The target is FlbT, a flagellar biosynthesis repressor from Parvularcula. Its site is mostly helical, with strands and loops at one edge, and mixes hydrophobic and charged side chains.

Target sequence: MSGGLTLTLRPGEKFLVGGNLIQNGPRRSSVRICDDGVFVLRLSDALHPEEVTTPVRRAYHVAQMILATETSVEEGQTDLIDRLTQLCSIFEGTPEESLLARCLACAEEARFYGVLMGLKSLFTVEDRLLQTGVADDTYAAKCAIAGRR

Starting minibinder, 94 residues: MSRWSRILEKFGYFDRESDEYKIEFLLSRIAYLMRERKIKRFSGELSEEDRREIVREVRELAREIREIIRRSGGKLGRKRKRFKRMVEKYERSL

In silico complex, binder last:
Amino acid sequence: MSGGLTLTLRPGEKFLVGGNLIQNGPRRSSVRICDDGVFVLRLSDALHPEEVTTPVRRAYHVAQMILATETSVEEGQTDLIDRLTQLCSIFEGTPEESLLARCLACAEEARFYGVLMGLKSLFTVEDRLLQTGVADDTYAAKCAIAGRR
Amino acid sequence: MSRWSRILEKFGYFDRESDEYKIEFLLSRIAYLMRERKIKRFSGELSEEDRREIVREVRELAREIREIIRRSGGKLGRKRKRFKRMVEKYERSL
Repeated sequence: MSGGLTLTLRPGEKFLVGGNLIQNGPRRSSVRICDDGVFVLRLSDALHPEEVTTPVRRAYHVAQMILATETSVEEGQTDLIDRLTQLCSIFEGTPEESLLARCLACAEEARFYGVLMGLKSLFTVEDRLLQTGVADDTYAAKCAIAGRR
Repeated sequence: MSRWSRILEKFGYFDRESDEYKIEFLLSRIAYLMRERKIKRFSGELSEEDRREIVREVRELAREIREIIRRSGGKLGRKRKRFKRMVEKYERSL
């Protein structure tokens, strides 16, 4: 019972449905996307290229490109599954492991919006891990600097 | 020493000079420009100057990606074809 995706839209908010631009009217509104295979991306959820620098965000960006129809599902899905498999290995034994396993299952089932939202919830965790690693080596220091913009 | 450093190195975070990383960054720039063009076009905010500049920038980025692909040979593995197809798709959409 997936029930589809419900979006609460701000006045004038822009988003993509199947790669096509949709703009909400002048008032707050709500829409439900009833079919499971419809690709939706809020433009406010799109990462800027300068933000695509860390493992979770790089996986997020693949899901973003699929949902925006900027890469093929066949090739994007393969890339995303590979990245999510690697992330599952990185987070093995952590509280985040189960969320990443669900993201991987979503990707395997071509439910890319679920992948996007799941990975978005990990941004704060990723930032904390990279900040914790700053004291440990030079690469972590560079990542922390890049992440401060 | 943190095991995080080893894990990040394994996934390429210590080598931002890799050809794969460079291509992915350039593709994300193209995707951003194409999306920006679409948004401005439908909101009536796309000037002819903006349109020409986006076209020029996308073509320059596409050319740079192709040069990197050419120089990389077989090192990109399965991603080589994906990158080529993405660039071709973007250029057809200009």

All structures and changes in binding here are predictions, not measurements. Each step mutates the baseline, the best binder so far, and is compared with it.

Step 1. In the binder's first helix, W4 rests on target L129 and S5 has no steady partner. What does W4A/S5A do?

Result: The variant is expected to be a much stronger binder and becomes the baseline. The pose shifts: A4 meets target I90, A5 takes over L129, binder L8 gains target F91, and binder D15 pairs with target R58. Smaller side chains may let the helix settle better, though neither mutation is tested alone.

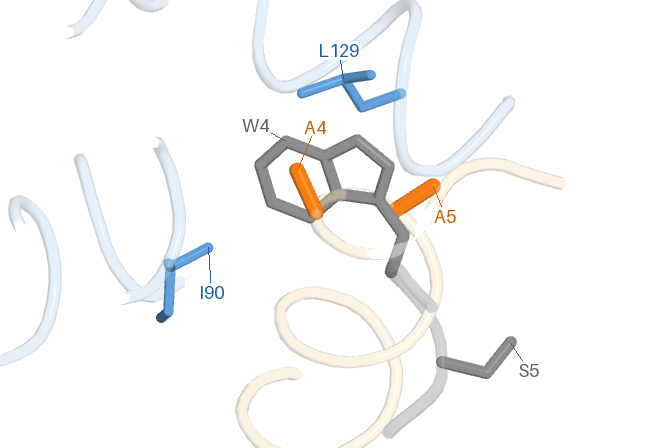
W4A/S5A beside target I90 and L129, with old side chains gray, new ones orange and target residues blue. In every panel, a dashed line is a polar contact in that particular model; the text counts only contacts that most of the models share.

Step 2. Binder L8 sits among target P55, I90, F91, L129 and L130, D15 pairs with target R58, and F42 lies on target L21. How does L8M/D15Q/F42I fare?

Result: Predicted binding is about the same, so the baseline stays. M8 keeps only L130, Q15 loses the salt bridge, and I42 grazes L21. The contacts do not explain why these losses cost so little.

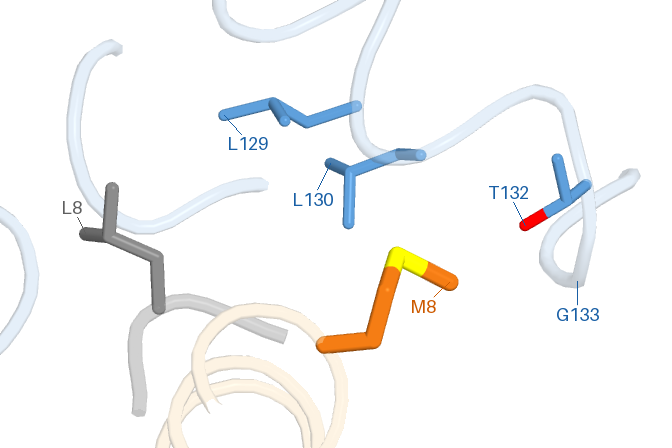
L8M near target L129, L130 and G133.

Step 3. Binder A5 touches target L129, while in the second helix E24 forms salt bridges with target R58 and R83, and R35 with target E70. What follows from A5R/E24D/R35V?

Result: A much weaker binder is expected, with no reliable placement on the target. Arginine may crowd position 5, aspartate may fall short of the arginines, and valine cannot form a salt bridge.

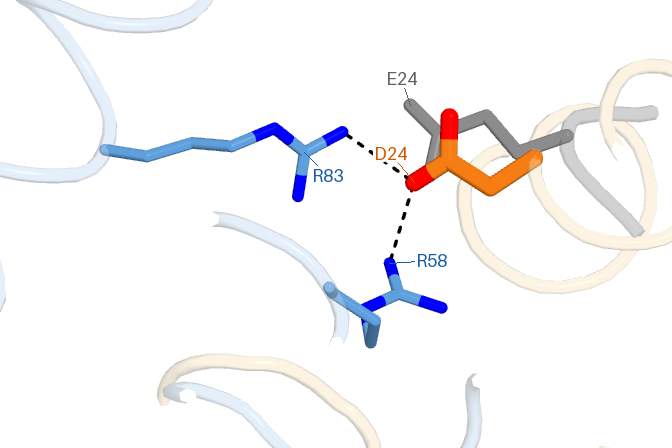
E24D with target R58 and R83.

Step 4. Binder L8 occupies the hydrophobic patch around target I90, and L26 brushes target Y139. What about L8W/L26E?

Result: This is expected to be a weaker binder. W8 lies against target L130 and C143, E26 has no steady partner, and the pose moves, breaking binder D15's salt bridge. Tryptophan may be too bulky for leucine's place.

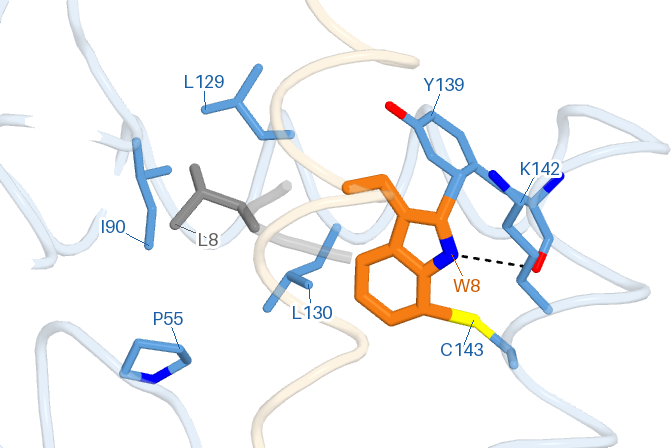
L8W among target I90, L129, L130 and C143.

Step 5. Binder R35 pairs with target E70, I39 nestles against target L21 and L43, and K89 skims target T69. How does R35K/I39M/K89L compare?

Result: The prediction is a much weaker binder, whose docking is too uncertain to read contacts from. Lysine keeps the charge at 35, so arginine's reach may matter, but either other mutation could be responsible.

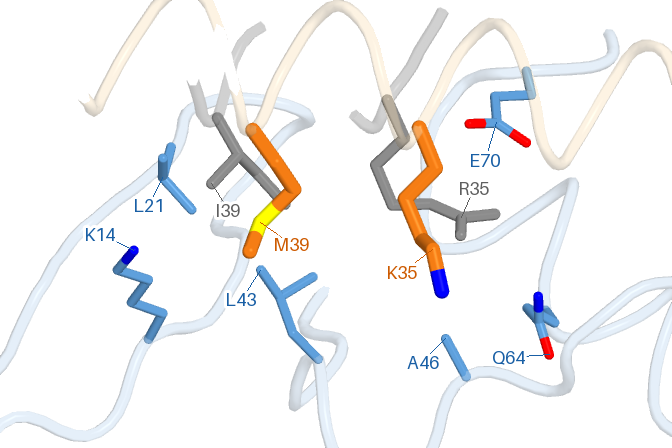
I39M and R35K near target L21, L43 and E70.

Step 6. Binder L8 covers the hydrophobic patch, R35 pairs with target E70, and R85, in the fourth helix, with target E75. What happens with L8N/R35P/R85K?

Result: Again a much weaker binder is expected, and no trustworthy pose emerges. Asparagine brings a polar group to an oily surface, and proline probably disrupts the second helix.

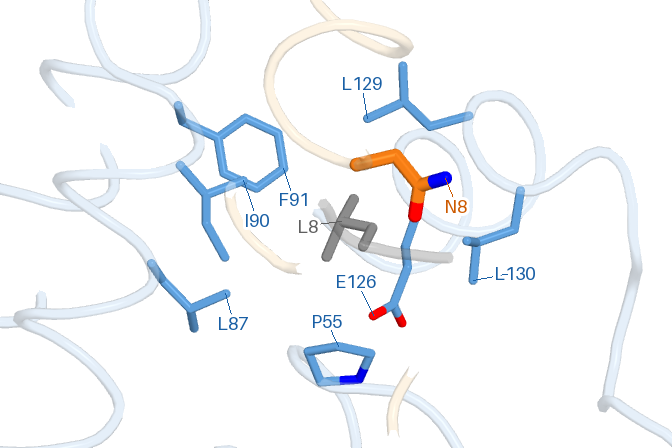
L8N, laid onto the baseline pose, among target P55, I90, F91 and L129.

Step 7. Binder E24 bridges target R58 and R83, while R82 lies along target E75 and pairs with D79. What is the effect of E24P/R82P?

Result: The variant is expected to be a far weaker binder. The pose shifts, with P24 only grazing target R83 and P82 target E75. Both residues lose their salt bridges, and the prolines likely strain their helices.

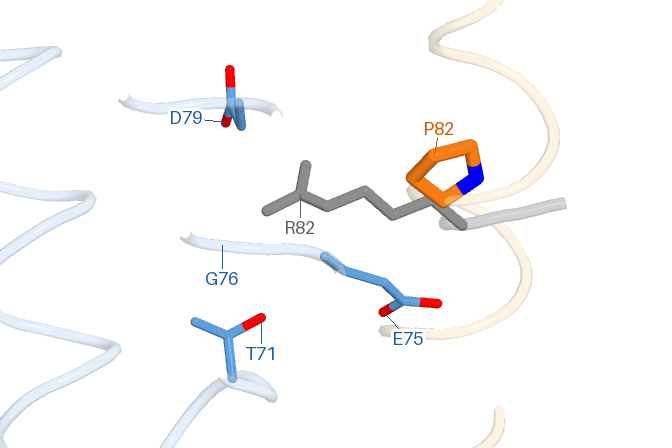
R82P near target E75 and D79.

Step 8. Binder E9 skims target L130, S43 skims target K14, and R82 contacts target E75 and D79. Where does E9I/S43D/R82F lead?

Result: It is expected to be a stronger binder and becomes the baseline. I9 rests on target G133, D43 pairs with K14, and F82 stays against E75 without the D79 salt bridge. Binder F42 also gains target K14, and binder R78 pairs with target D82. Added packing and new charge pairs probably share the credit.

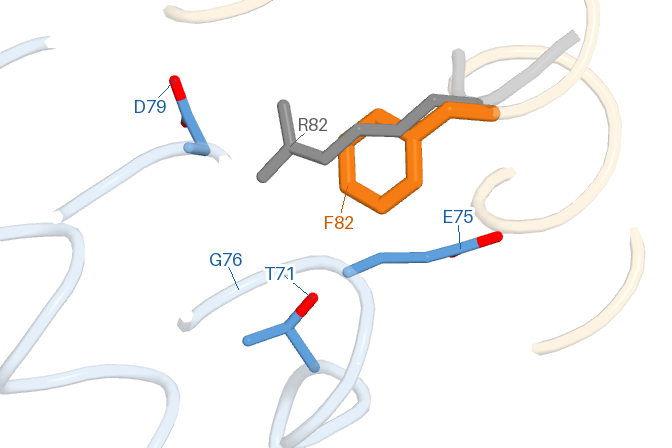
R82F near target T71, E75 and D79.

Step 9. Binder F14 has no steady partner, R35 pairs with target E70, and D43 with target K14. What does F14M/R35E/D43S do?

Result: Expect a much weaker binder. M14 finds no partner either, and both salt bridges vanish, with E35 merely brushing target L43. Placing a negative charge near target E70 is a likely contributor.

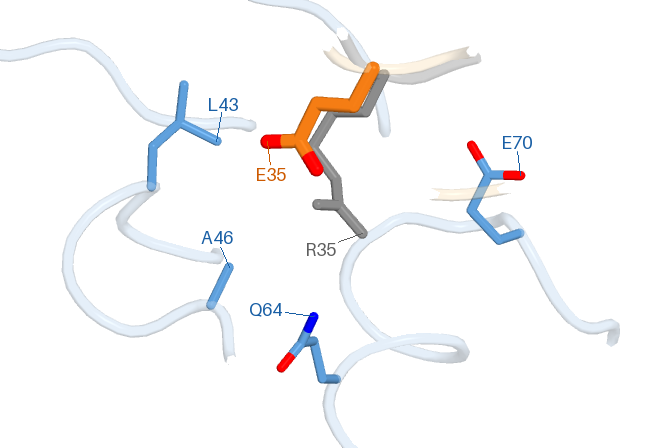
R35E near target L43 and E70.

Step 10. Binder F42 spans target strand residues K14, L21 and Q23, while K79 pairs with target D79 but sits near the like-charged R83. How does F42L/K79M fare?

Result: A weaker binder is predicted. L42 keeps only L21, and M79 has no steady contact. Since isoleucine at 42 is tolerated in step 2, the lost salt bridge may matter more.

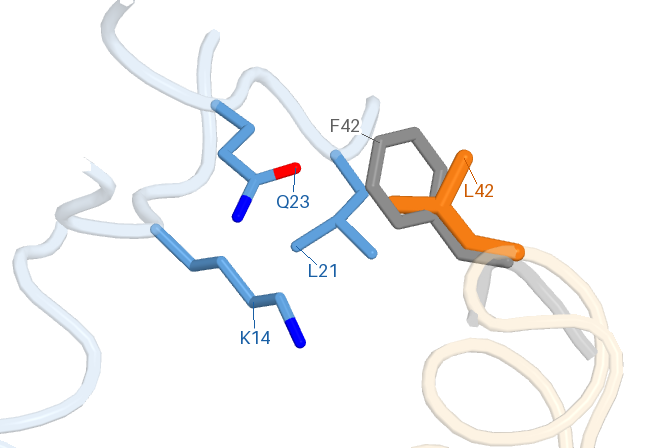
F42L with target K14, L21 and Q23.

Step 11. Binder F11 leans on target I90, and Y21 on target R58. What comes of F11R/Y21I?

Result: The variant is expected to be a comparable binder and is not kept. R11 hardly reaches I90, while I21 still meets R58. Neither ring seems essential, though it is unclear why binder E24 and R78 can each lose a salt bridge at so little cost.

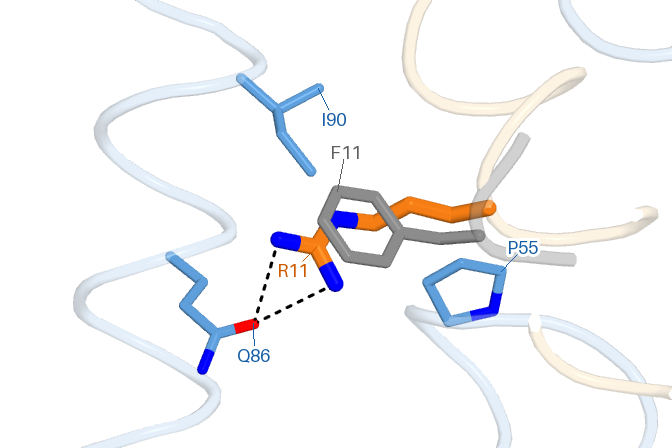
F11R near target Q86 and I90.

Step 12. Binder L8 touches target P55, I90, F91 and L129, and E24 bridges target R58 and R83. What about L8I/E24I?

Result: This is expected to be a weaker binder. I8 keeps all four contacts and adds target L130, whereas I24 just grazes R83. The missing acid at 24 is the likelier cause.

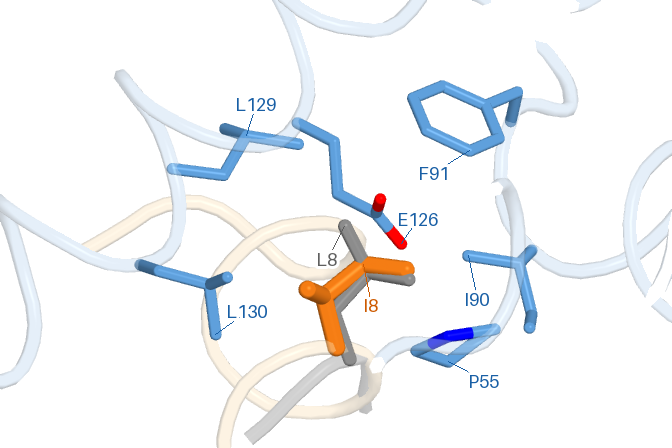
L8I among target P55, I90, F91, L129 and L130.

Step 13. Binder R3 hydrogen-bonds to the backbone of target S89, I39 touches target L21 and L43, and F82 lies on target E75. How does R3G/I39Y/F82Y compare?

Result: A far weaker binder is expected. G3 loses its bond, Y39 retains both leucines, and Y82 adds a hydrogen bond to target T71. Contacts alone hardly explain so large a drop; glycine may loosen the helix, or tyrosine may fit poorly at 39.

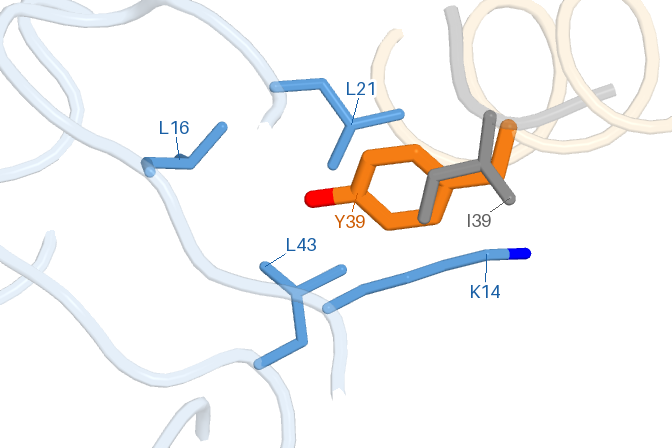
I39Y near target L21 and L43.

Step 14. Binder F42 covers target K14, L21 and Q23, and D43 pairs with K14. What follows from F42K/D43L?

Result: Predicted binding is essentially unchanged, and the baseline stays. K42 only skims L21, but L43 of the binder now lies on target K14 and L21, perhaps replacing the ring's coverage.

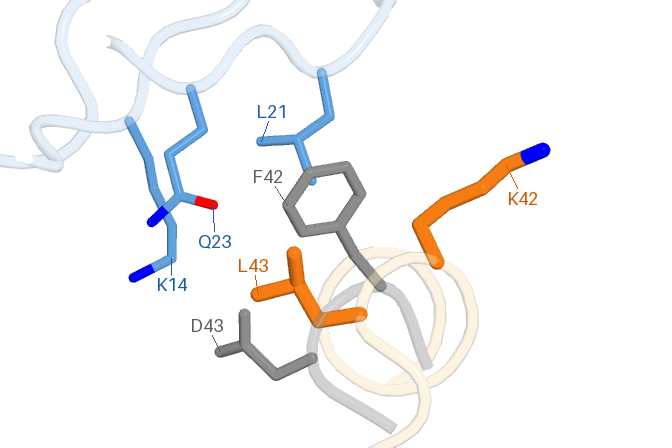
F42K/D43L with target K14, L21 and Q23.

Step 15. Binder R6 has no steady partner, E24 bridges target R58 and R83, and R78 pairs with target D82. What does R6S/E24F/R78K do?

Result: It is expected to be a much weaker binder. S6 and K78 make no steady contacts, while F24 lies against target H61, V62 and M65. That packing apparently cannot repay the lost salt bridges.

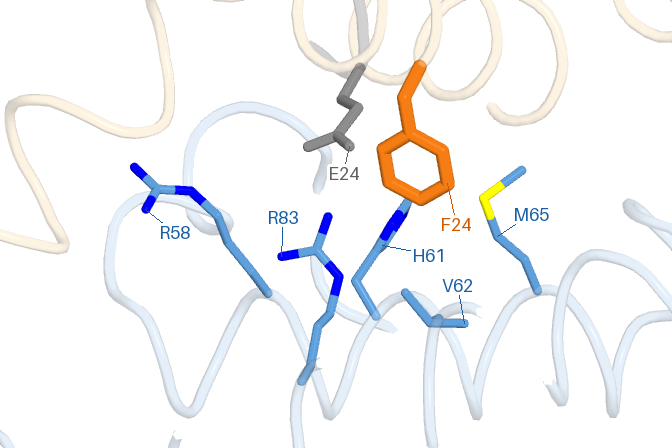
E24F among target R58, H61, V62, M65 and R83.

The best design comes from step 8 and carries W4A/S5A/E9I/S43D/R82F. It has a confidently modelled interface and is expected to be a much stronger binder than the start.

Final sequence: MSRAARILIKFGYFDRESDEYKIEFLLSRIAYLMRERKIKRFDGELSEEDRREIVREVRELAREIREIIRRSGGKLGRKRKFFKRMVEKYERSL

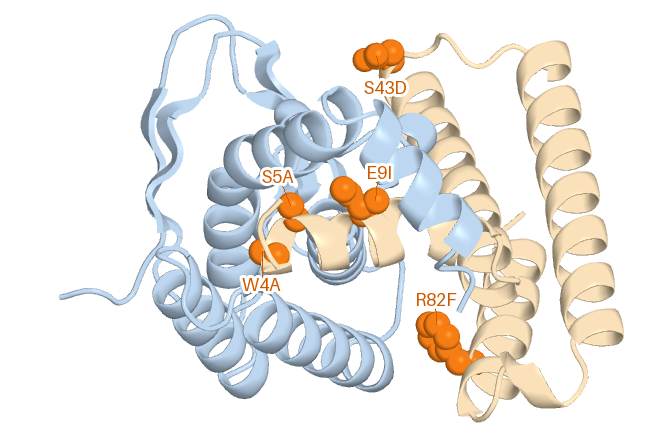
The final complex, with the target pale blue, the binder pale orange and side chains that differ from the start as orange spheres.

What does this target want? Mutations always come in groups here, so each preference is an inference. On the first helix, the predictions favor small side chains at binder positions 4 and 5 and a medium hydrophobic one at 8, facing the patch around target I90 and L129. Isoleucine at 9 and phenylalanine at 82 belong to a favorable set.

On the second helix, they favor glutamate at 24 for target R58 and R83, arginine at 35 for target E70, and isoleucine at 39 for target L21 and L43. Every variant that replaces one of these is predicted to be weaker. Positive charges at binder 78 and 79, facing target D82 and D79, also look worth keeping.

Binder positions 11 and 21 appear more permissive, as do 42 and 43 when one of them covers target L21. The predictions disfavor prolines in the helices, tryptophan or asparagine at 8, an acid facing target E70, and trading the charge at 24 for hydrophobic contact.